Target, heme oxygenase from Blastococcus: MADVLRLLRTGTADGHQDVERTLDLLDPALSRRRLTAVLARMHGFWGAAEAGLEEWARWSPADAAAVDWPRRRRAGLFATDLQVLGGEAAEGAPDLAPVNGTDEALGRLYVLEGSTLGGVFIDRHLAGLPEFAGVRLRCFSPYGSETGAMWHAFRRAARDRVAAGGDADAMVASARDTFGALAHWCRPAAVAA

Starting minibinder, 63 residues: MPILWFLSDVVQTKNEKKALDRVDRFGRRYPGLSKDQVAFMRELVVKYVEAGDDDDDDDDDDD

Computed backbone of the complex, before any changes:
């Protein structure tokens, strides 16, 4: 019997590679200007993506509580970090479907939450770049010492949902769509170099 | 290189030694990563992998 986390991993392998190539945050020549452009896009994406999750949480509060949705909000951290860098909010909005149910919500959250462990690595990379001396960002690694526990708890919530009769295919499709939308939305920032 | 989402996948590996082997293979696949960066990645895996859950005898495929 396939584990839903394995289905999510295999179903999104190409999607997350496309996003990572678009963002290119480990570039040793990463400039403050390019990071600011990327964060402006990421801020817009998290804002729109989380707005859909907030709507879902209003209609499905028990399901939202089960995944500890309130603790997973990051859009404000992206906004604060963008101000730290002196950047402005991106114009327009990403093309995101509504979050129609809990399976779709968990698929989206897989993408959003799955970036937080790698965010610790990104923070270390930025600390080693001279252009970012004295710059401290919060959006990449929001949970500090609880980073592992937050990811583990998300994985358990996704497994519990499917064990209780949730639609694993809908969850995977939502995760794939979220990665695709993120890559598309962030593409102008990659070109901005 | 797919760094942001790689670690969240690796910590699903239920065996620390297997997870560290995945990190080492990742470092060889992407030679732009320095030795120190791979060592830091190994440190994060040790910190974030929860010990010994043997619910299933599953081995993850290579990246």
């Amino acid at each position: 019997m396939a584990d839903v986390l394995r289905l999510l991993r295999t179903g999104t392998a190409d999607g997350h590679q496309d996003v990572e190539r678009t963002l290119d945050l480990l570039d040793p020549a990463l400039s403050r200007r390019r990071l600011t452009a990327v964060l402006a896009r990421m801020h817009g994406f998290w804002g729109a993506a989380e707005a859909g999750l907030e709507e879902w949480a209003r209609w499905s509060p028990a399901d939202a509580a089960a995944v500890d949705w309130p603790r997973r909000r990051r859009a404000g951290l992206f906004a604060t970090d963008l101000q730290v860098l002196g950047g402005e909010a991106a114009e327009g909005a990403p093309d995101l479907a509504p979050v129609n149910g809990t399976d779709e919500a968990l698929g989206r959250l897989y993408v959003l939450e799955g970036s937080t462990l790698g965010g610790v690595f990104i923070d270390r990379h930025l600390a080693g770049l001279p252009e970012f001396a004295g710059v401290r960002l919060r959006c990449f690694s929001p949970y500090g010492s609880e980073t592992g526990a937050m990811w583990h708890a998300f994985r358990r919530a996704a497994r519990d949902r499917v064990a209780a009769g949730g639609d694993a295919d809908a969850m995977v499709a939502s995760a794939r769509d979220t990665f695709g939308a993120l890559a598309h939305w962030c593409r102008p920032a990659a070109v901005a170099a | 290189m797919p760094i942001l989402w790689f670690l969240s996948d690796v910590v699903q590996t239920k065996n620390e030694k297997k997870a560290l082997d995945r990190v080492d293979r990742f470092g060889r696949r992407y030679p732009g990563l320095s030795k120190d960066q791979v060592a830091f990645m190994r440190e994060l895996v040790v910190k974030y992998v929860e010990a010994g859950d043997d619910d299933d005898d599953d081995d993850d495929d290579d990246d």

The site is mostly helical. Target L26, L117, V120, F121 and I122 offer nonpolar surface, while target R9, H16, E20, R124, H152 and R155 supply charged and polar groups. The binder meets them mainly through helices 1 and 3. All structures and outcomes here are computed, so experiments might show something different. Each mutant is built from and compared with the incumbent, the best design so far.

## Mutant 1

What does D9→L + Q12→F + R29→K do to the starting design?

Prediction: The calculation finds little difference, and the incumbent stays. In helix 1, L9 gives up the salt bridge to target R9, while F12 packs against target L117, W151, H152 and R155. The new aromatic packing may offset the lost charge pair. Binder position 29 makes no lasting contact either way.

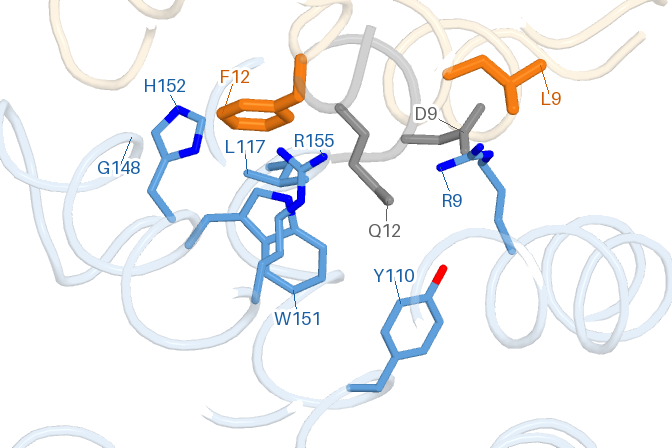
Q12→F and D9→L near target R9, W151 and R155, with old side chains gray, new ones orange and target residues blue. In every panel, a dashed line is a polar contact in that particular model; the discussion ignores those that don't recur across predictions.

## Mutant 2

How does L7→E + D9→E + Q12→N fare?

Prediction: It is disfavored by the calculation. Binder L7 lies against target L117, whereas E7 hydrogen-bonds to the backbone of target T116 through G118. Burying a carboxylate there may cost more than those bonds repay. Binder E9 also trades the target R9 salt bridge for a hydrogen bond to target H16, and binder L4 loses target G118.

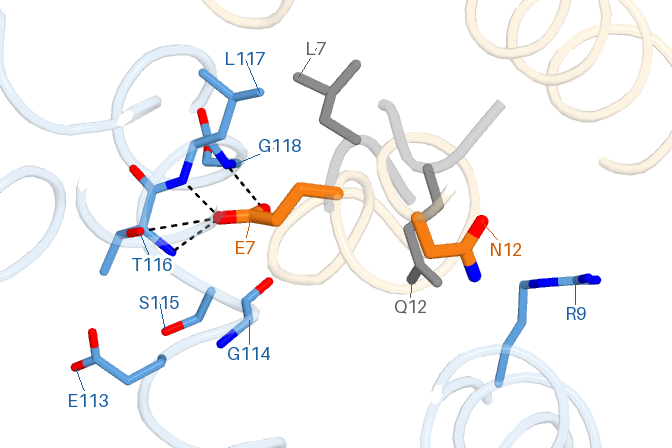
L7→E and Q12→N with target R9 and E113 through G118.

## Mutant 3

What follows from L4→W + Q37→S + D60→Y?

Prediction: The mutant underperforms in silico. Binder W4 reaches beyond leucine's contacts to target L23, M42 and F140, but the backbone hydrogen bond to target G118 disappears, as do contacts from binder M1 and P2. The bulky ring may unseat the start of helix 1. In the tail, Y60 also forfeits a salt bridge to target R6.

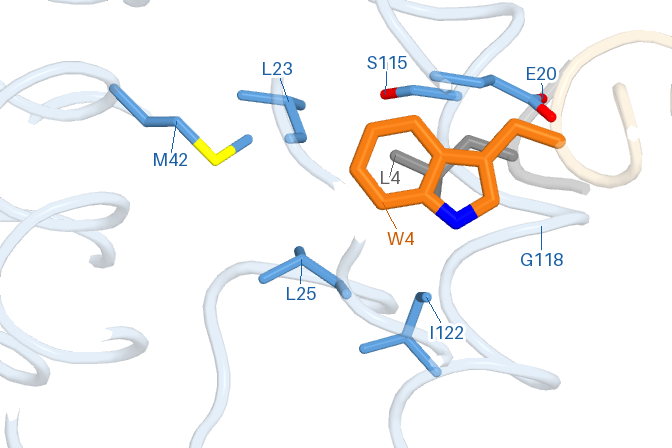
L4→W among target E20, L23, M42, G118 and I122.

## Mutant 4

How does the model respond to V11→D + Q12→F + E50→K?

Prediction: The combination is computed to be strongly unfavorable, with no reliable bound structure. In the incumbent, V11 touches target L117 and E50 hydrogen-bonds to target H152. F12 is tolerated in mutant 1, so suspicion falls on the acid beside a leucine and the lysine near target R155.

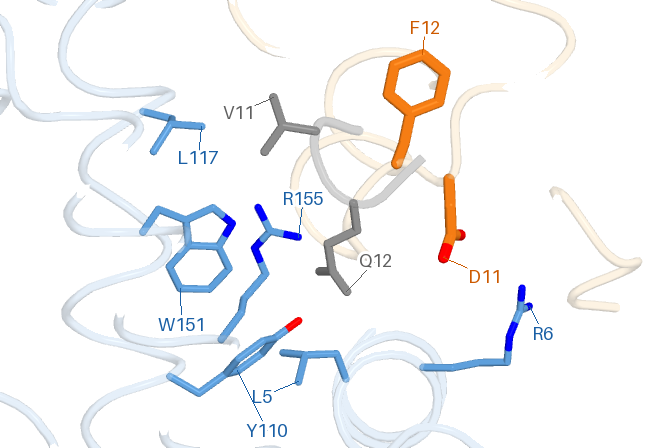
Q12→F and V11→D laid onto the incumbent's pose, near target L117, W151 and R155.

## Mutant 5

What is the effect of W5→A + S8→N?

Prediction: It is expected to reduce affinity sharply, and the model cannot place the binder with confidence. The incumbent's W5 packs against target H16, V19 and F179, and its S8 hydrogen-bonds to the backbone of target G114. Alanine can neither fill tryptophan's space nor form a side-chain hydrogen bond, which may explain the loss, though neither replacement is tested alone.

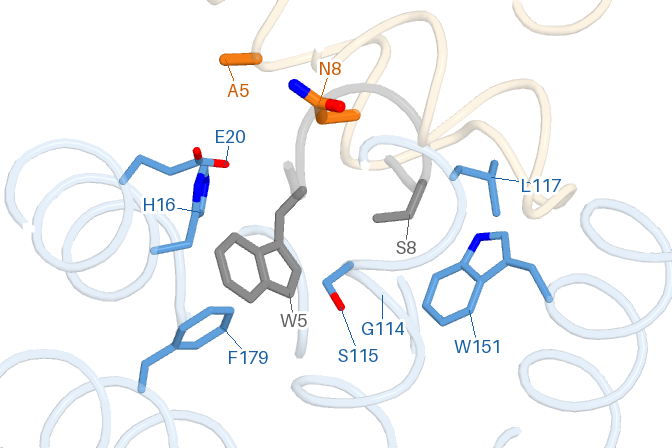
W5→A and S8→N laid onto the incumbent's pose, near target H16, G114 and F179.

## Mutant 6

What happens with M41→L + V46→T in helix 3?

Prediction: The pair is favored by the calculation and becomes the incumbent. Binder L41 packs against target F121 as methionine does, position 46 stays off the interface, and binder L44 loses its contact with target F121. The contacts do not explain the gain, although the less flexible leucine might steady the helix's packing.

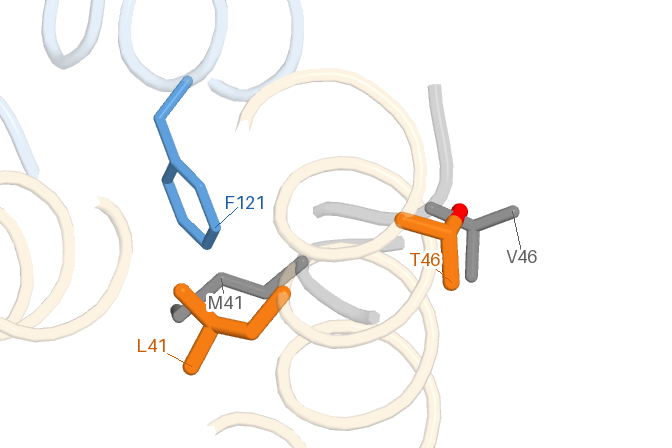
M41→L and V46→T with target F121.

## Mutant 7

How does I3→Y + L4→S + L41→I compare?

Prediction: It underperforms badly in silico, yielding no dependable pose. All three original side chains touch target F121, and binder I3 and L4 also cover target L26. Serine removes much of that nonpolar surface while the other replacements reshape it, probably disrupting the whole cluster.

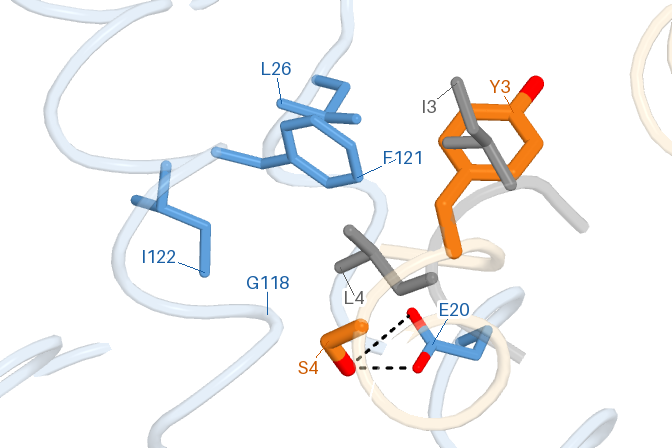
L4→S and I3→Y with target L26, F121 and I122.

## Mutant 8

What does P2→N + I3→M + L4→Y do?

Prediction: Affinity is expected to fall. Binder M3 keeps target L26 and F121, but Y4 leaves both for target M42, F140 and a hydrogen bond to target S115. Backbone bonds to target E20 vanish from binder positions 3, 4 and 5, with a new one at N2. As in mutant 3, a large ring may displace the start of the helix.

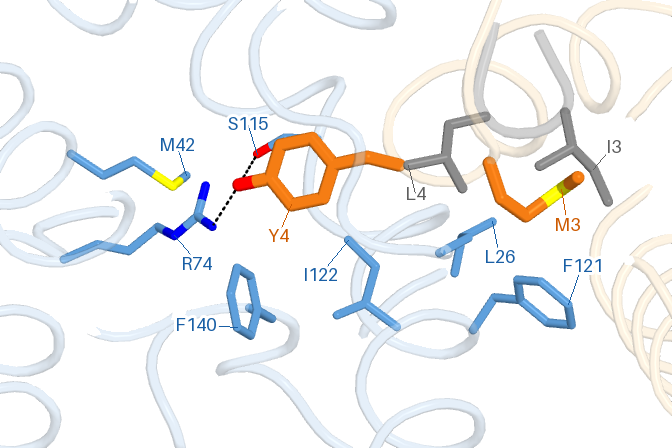
L4→Y and I3→M near target L26, M42, S115 and F121.

## Mutant 9

Where does L44→Q + Y48→L + D57→Y stand against the incumbent?

Prediction: The calculation disfavors it. Binder L44 packs against target V120, which the polar Q44 only grazes. Binder L48 keeps target L117 but loses tyrosine's contacts with target T147 and G148. Thinner packing along helix 3 may outweigh new contacts elsewhere, including binder Y57 against target D3.

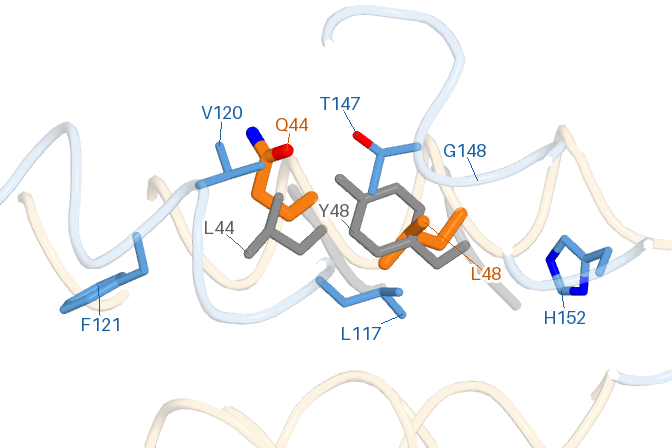
Y48→L and L44→Q near target L117, V120 and G148.

## Mutant 10

What comes of W5→Q + Q12→D + D59→F?

Prediction: This mutant outperforms the incumbent in silico and takes its place. In the outgoing design's model, W5 rests against target A13, H16 and Q17, a shallower position than at the start. Q5 keeps the H16 contact and hydrogen-bonds to the backbone of target A13. Binder D12 forms salt bridges with target R9 and R155, where glutamine only touches R9. Both replacements plausibly suit this polar area, while binder F59 makes no lasting contact.

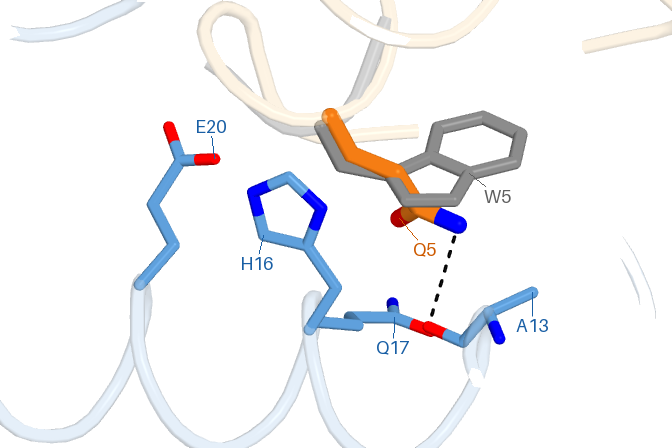
W5→Q beside target A13, H16, Q17 and E20.

## Mutant 11

How is D36→G + E50→I + D58→E received?

Prediction: It is heavily disfavored by the calculation, and no convincing complex emerges. Isoleucine cannot keep binder E50's salt bridge to target R155, and glycine may loosen helix 3 near target R124. Binder position 58, which pairs with target R6 in the incumbent, keeps its charge and seems a less likely cause.

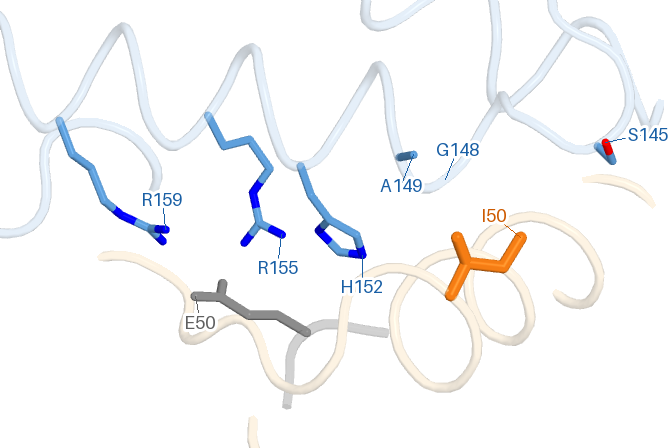
E50→I laid onto the incumbent's pose, near target H152, R155 and R159.

## Mutant 12

What results from Y48→Q + F59→L?

Prediction: A large reduction in affinity is expected. Binder Q48 gains a hydrogen bond to target H152 but abandons tyrosine's packing against target L117, T147 and G148. Binder position 59 has no lasting contact in either form, so the lost packing is the likelier explanation.

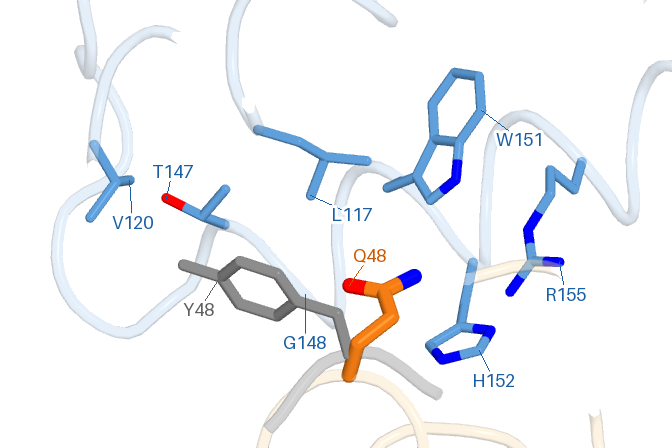
Y48→Q near target L117, G148 and H152.

## Mutant 13

How does L4→G + F40→L perform?

Prediction: It is computed to be highly unfavorable, and the binder shifts on the target. G4 keeps the backbone bond to target E20 but has no side chain to cover target L26, F121 and I122. Binder L40 loses target V120, and binder Q5 loses target A13. New salt bridges to target R9 and R124 apparently cannot make up for these losses.

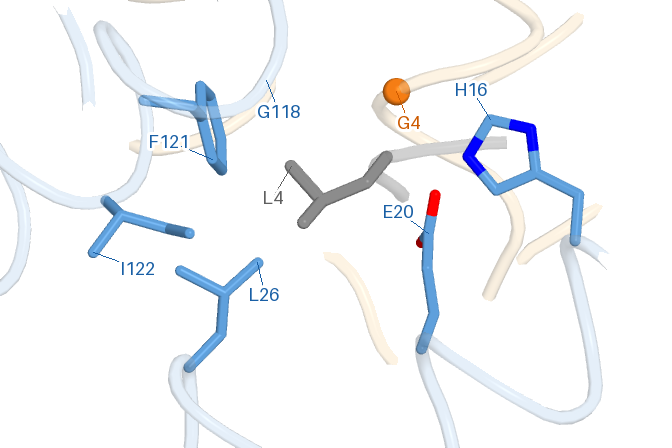
L4→G with target E20, L26, F121 and I122.

## Mutant 14

What does the calculation make of P2→R + Q5→W + D12→M?

Prediction: It strongly disfavors the mutant and finds no trustworthy pose. Methionine removes the salt bridges to target R9 and R155, tryptophan displaces the glutamine bonded to target A13, and arginine replaces a proline lying against target Q17 and E20. Earlier incumbents carry W5 and lack D12, so R2, M12 or the combination may be responsible.

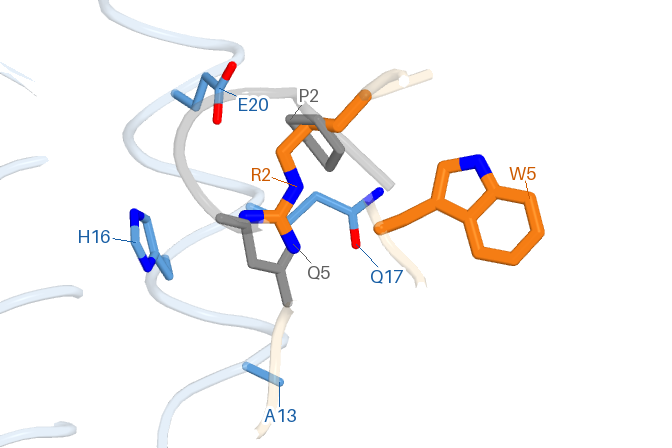
Q5→W and P2→R laid onto the incumbent's pose, near target A13, H16, Q17 and E20.

## Mutant 15

What changes with P2→L + Q5→L + E50→D?

Prediction: The set is computed to be unfavorable. Binder L2 keeps proline's contacts, but L5 can only pack against target A13 and H16, without glutamine's side-chain hydrogen bond. The shorter D50 no longer reaches target R155. Either polar loss could matter.

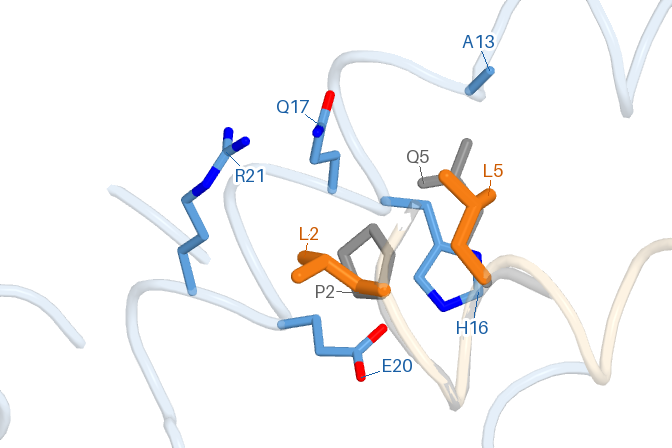
Q5→L and P2→L near target A13, H16, Q17 and E20.

## Mutant 16

How does S8→N + Y48→T + D54→E compare with the incumbent?

Prediction: It is expected to enhance affinity and is carried forward. The outgoing S8 only brushes target H16 and L117, whereas N8 hydrogen-bonds to the backbone of target G114. Binder T48 gives up target T147 and G148 but, unlike Q48, keeps target L117. Binder D9 gains a salt bridge to target R9 and V11 gains packing on target L117, while E54 stays off the interface. Helix 1 may be better seated, which also suggests that A5 is the larger problem in mutant 5.

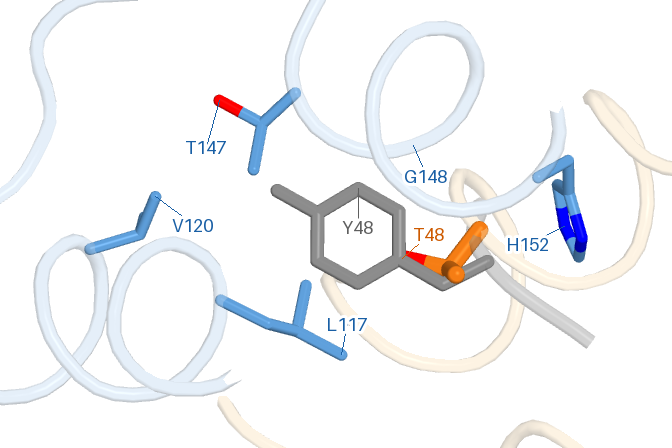
Y48→T near target L117, V120, G148 and H152.

## The final design

Mutant 16 is the overall best and far outperforms the start in silico, with a confidently modelled interface. It carries W5→Q + S8→N + Q12→D + M41→L + V46→T + Y48→T + D54→E + D59→F.

Final sequence: MPILQFLNDVVDTKNEKKALDRVDRFGRRYPGLSKDQVAFLRELVTKTVEAGDEDDDDFDDDD

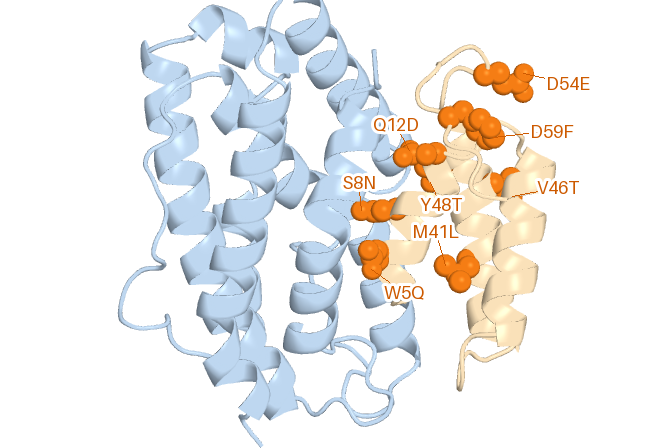
The final complex, with the target pale blue, the binder pale orange and side chains that differ from the start as orange spheres.

## What the target wants

The predictions favor nonpolar cover for the target's hydrophobic surface. Binder I3 and L4 cover target L26 and F121, F40 and L41 also meet F121, and L7, V11, L44 and T48 surround target L117. Binder position 48 need not be aromatic, but appears to need that contact.

Around this core, they favor well-placed polar groups. The backbone of binder residues 3 to 5 bonds to target E20, and Q5 and N8 bond to the backbone of target A13 and G114. Acids at binder positions 9, 12 and 56 pair with target R9, R155 and R159.

The predictions argue against replacing binder L4, since every mutant with a larger or smaller residue there underperforms. They also discourage acids at binder positions 7 and 11, glutamine at 44 or 48, alanine or leucine at 5, and replacing E50. Because every mutant combines replacements, these preferences for individual positions remain inferences.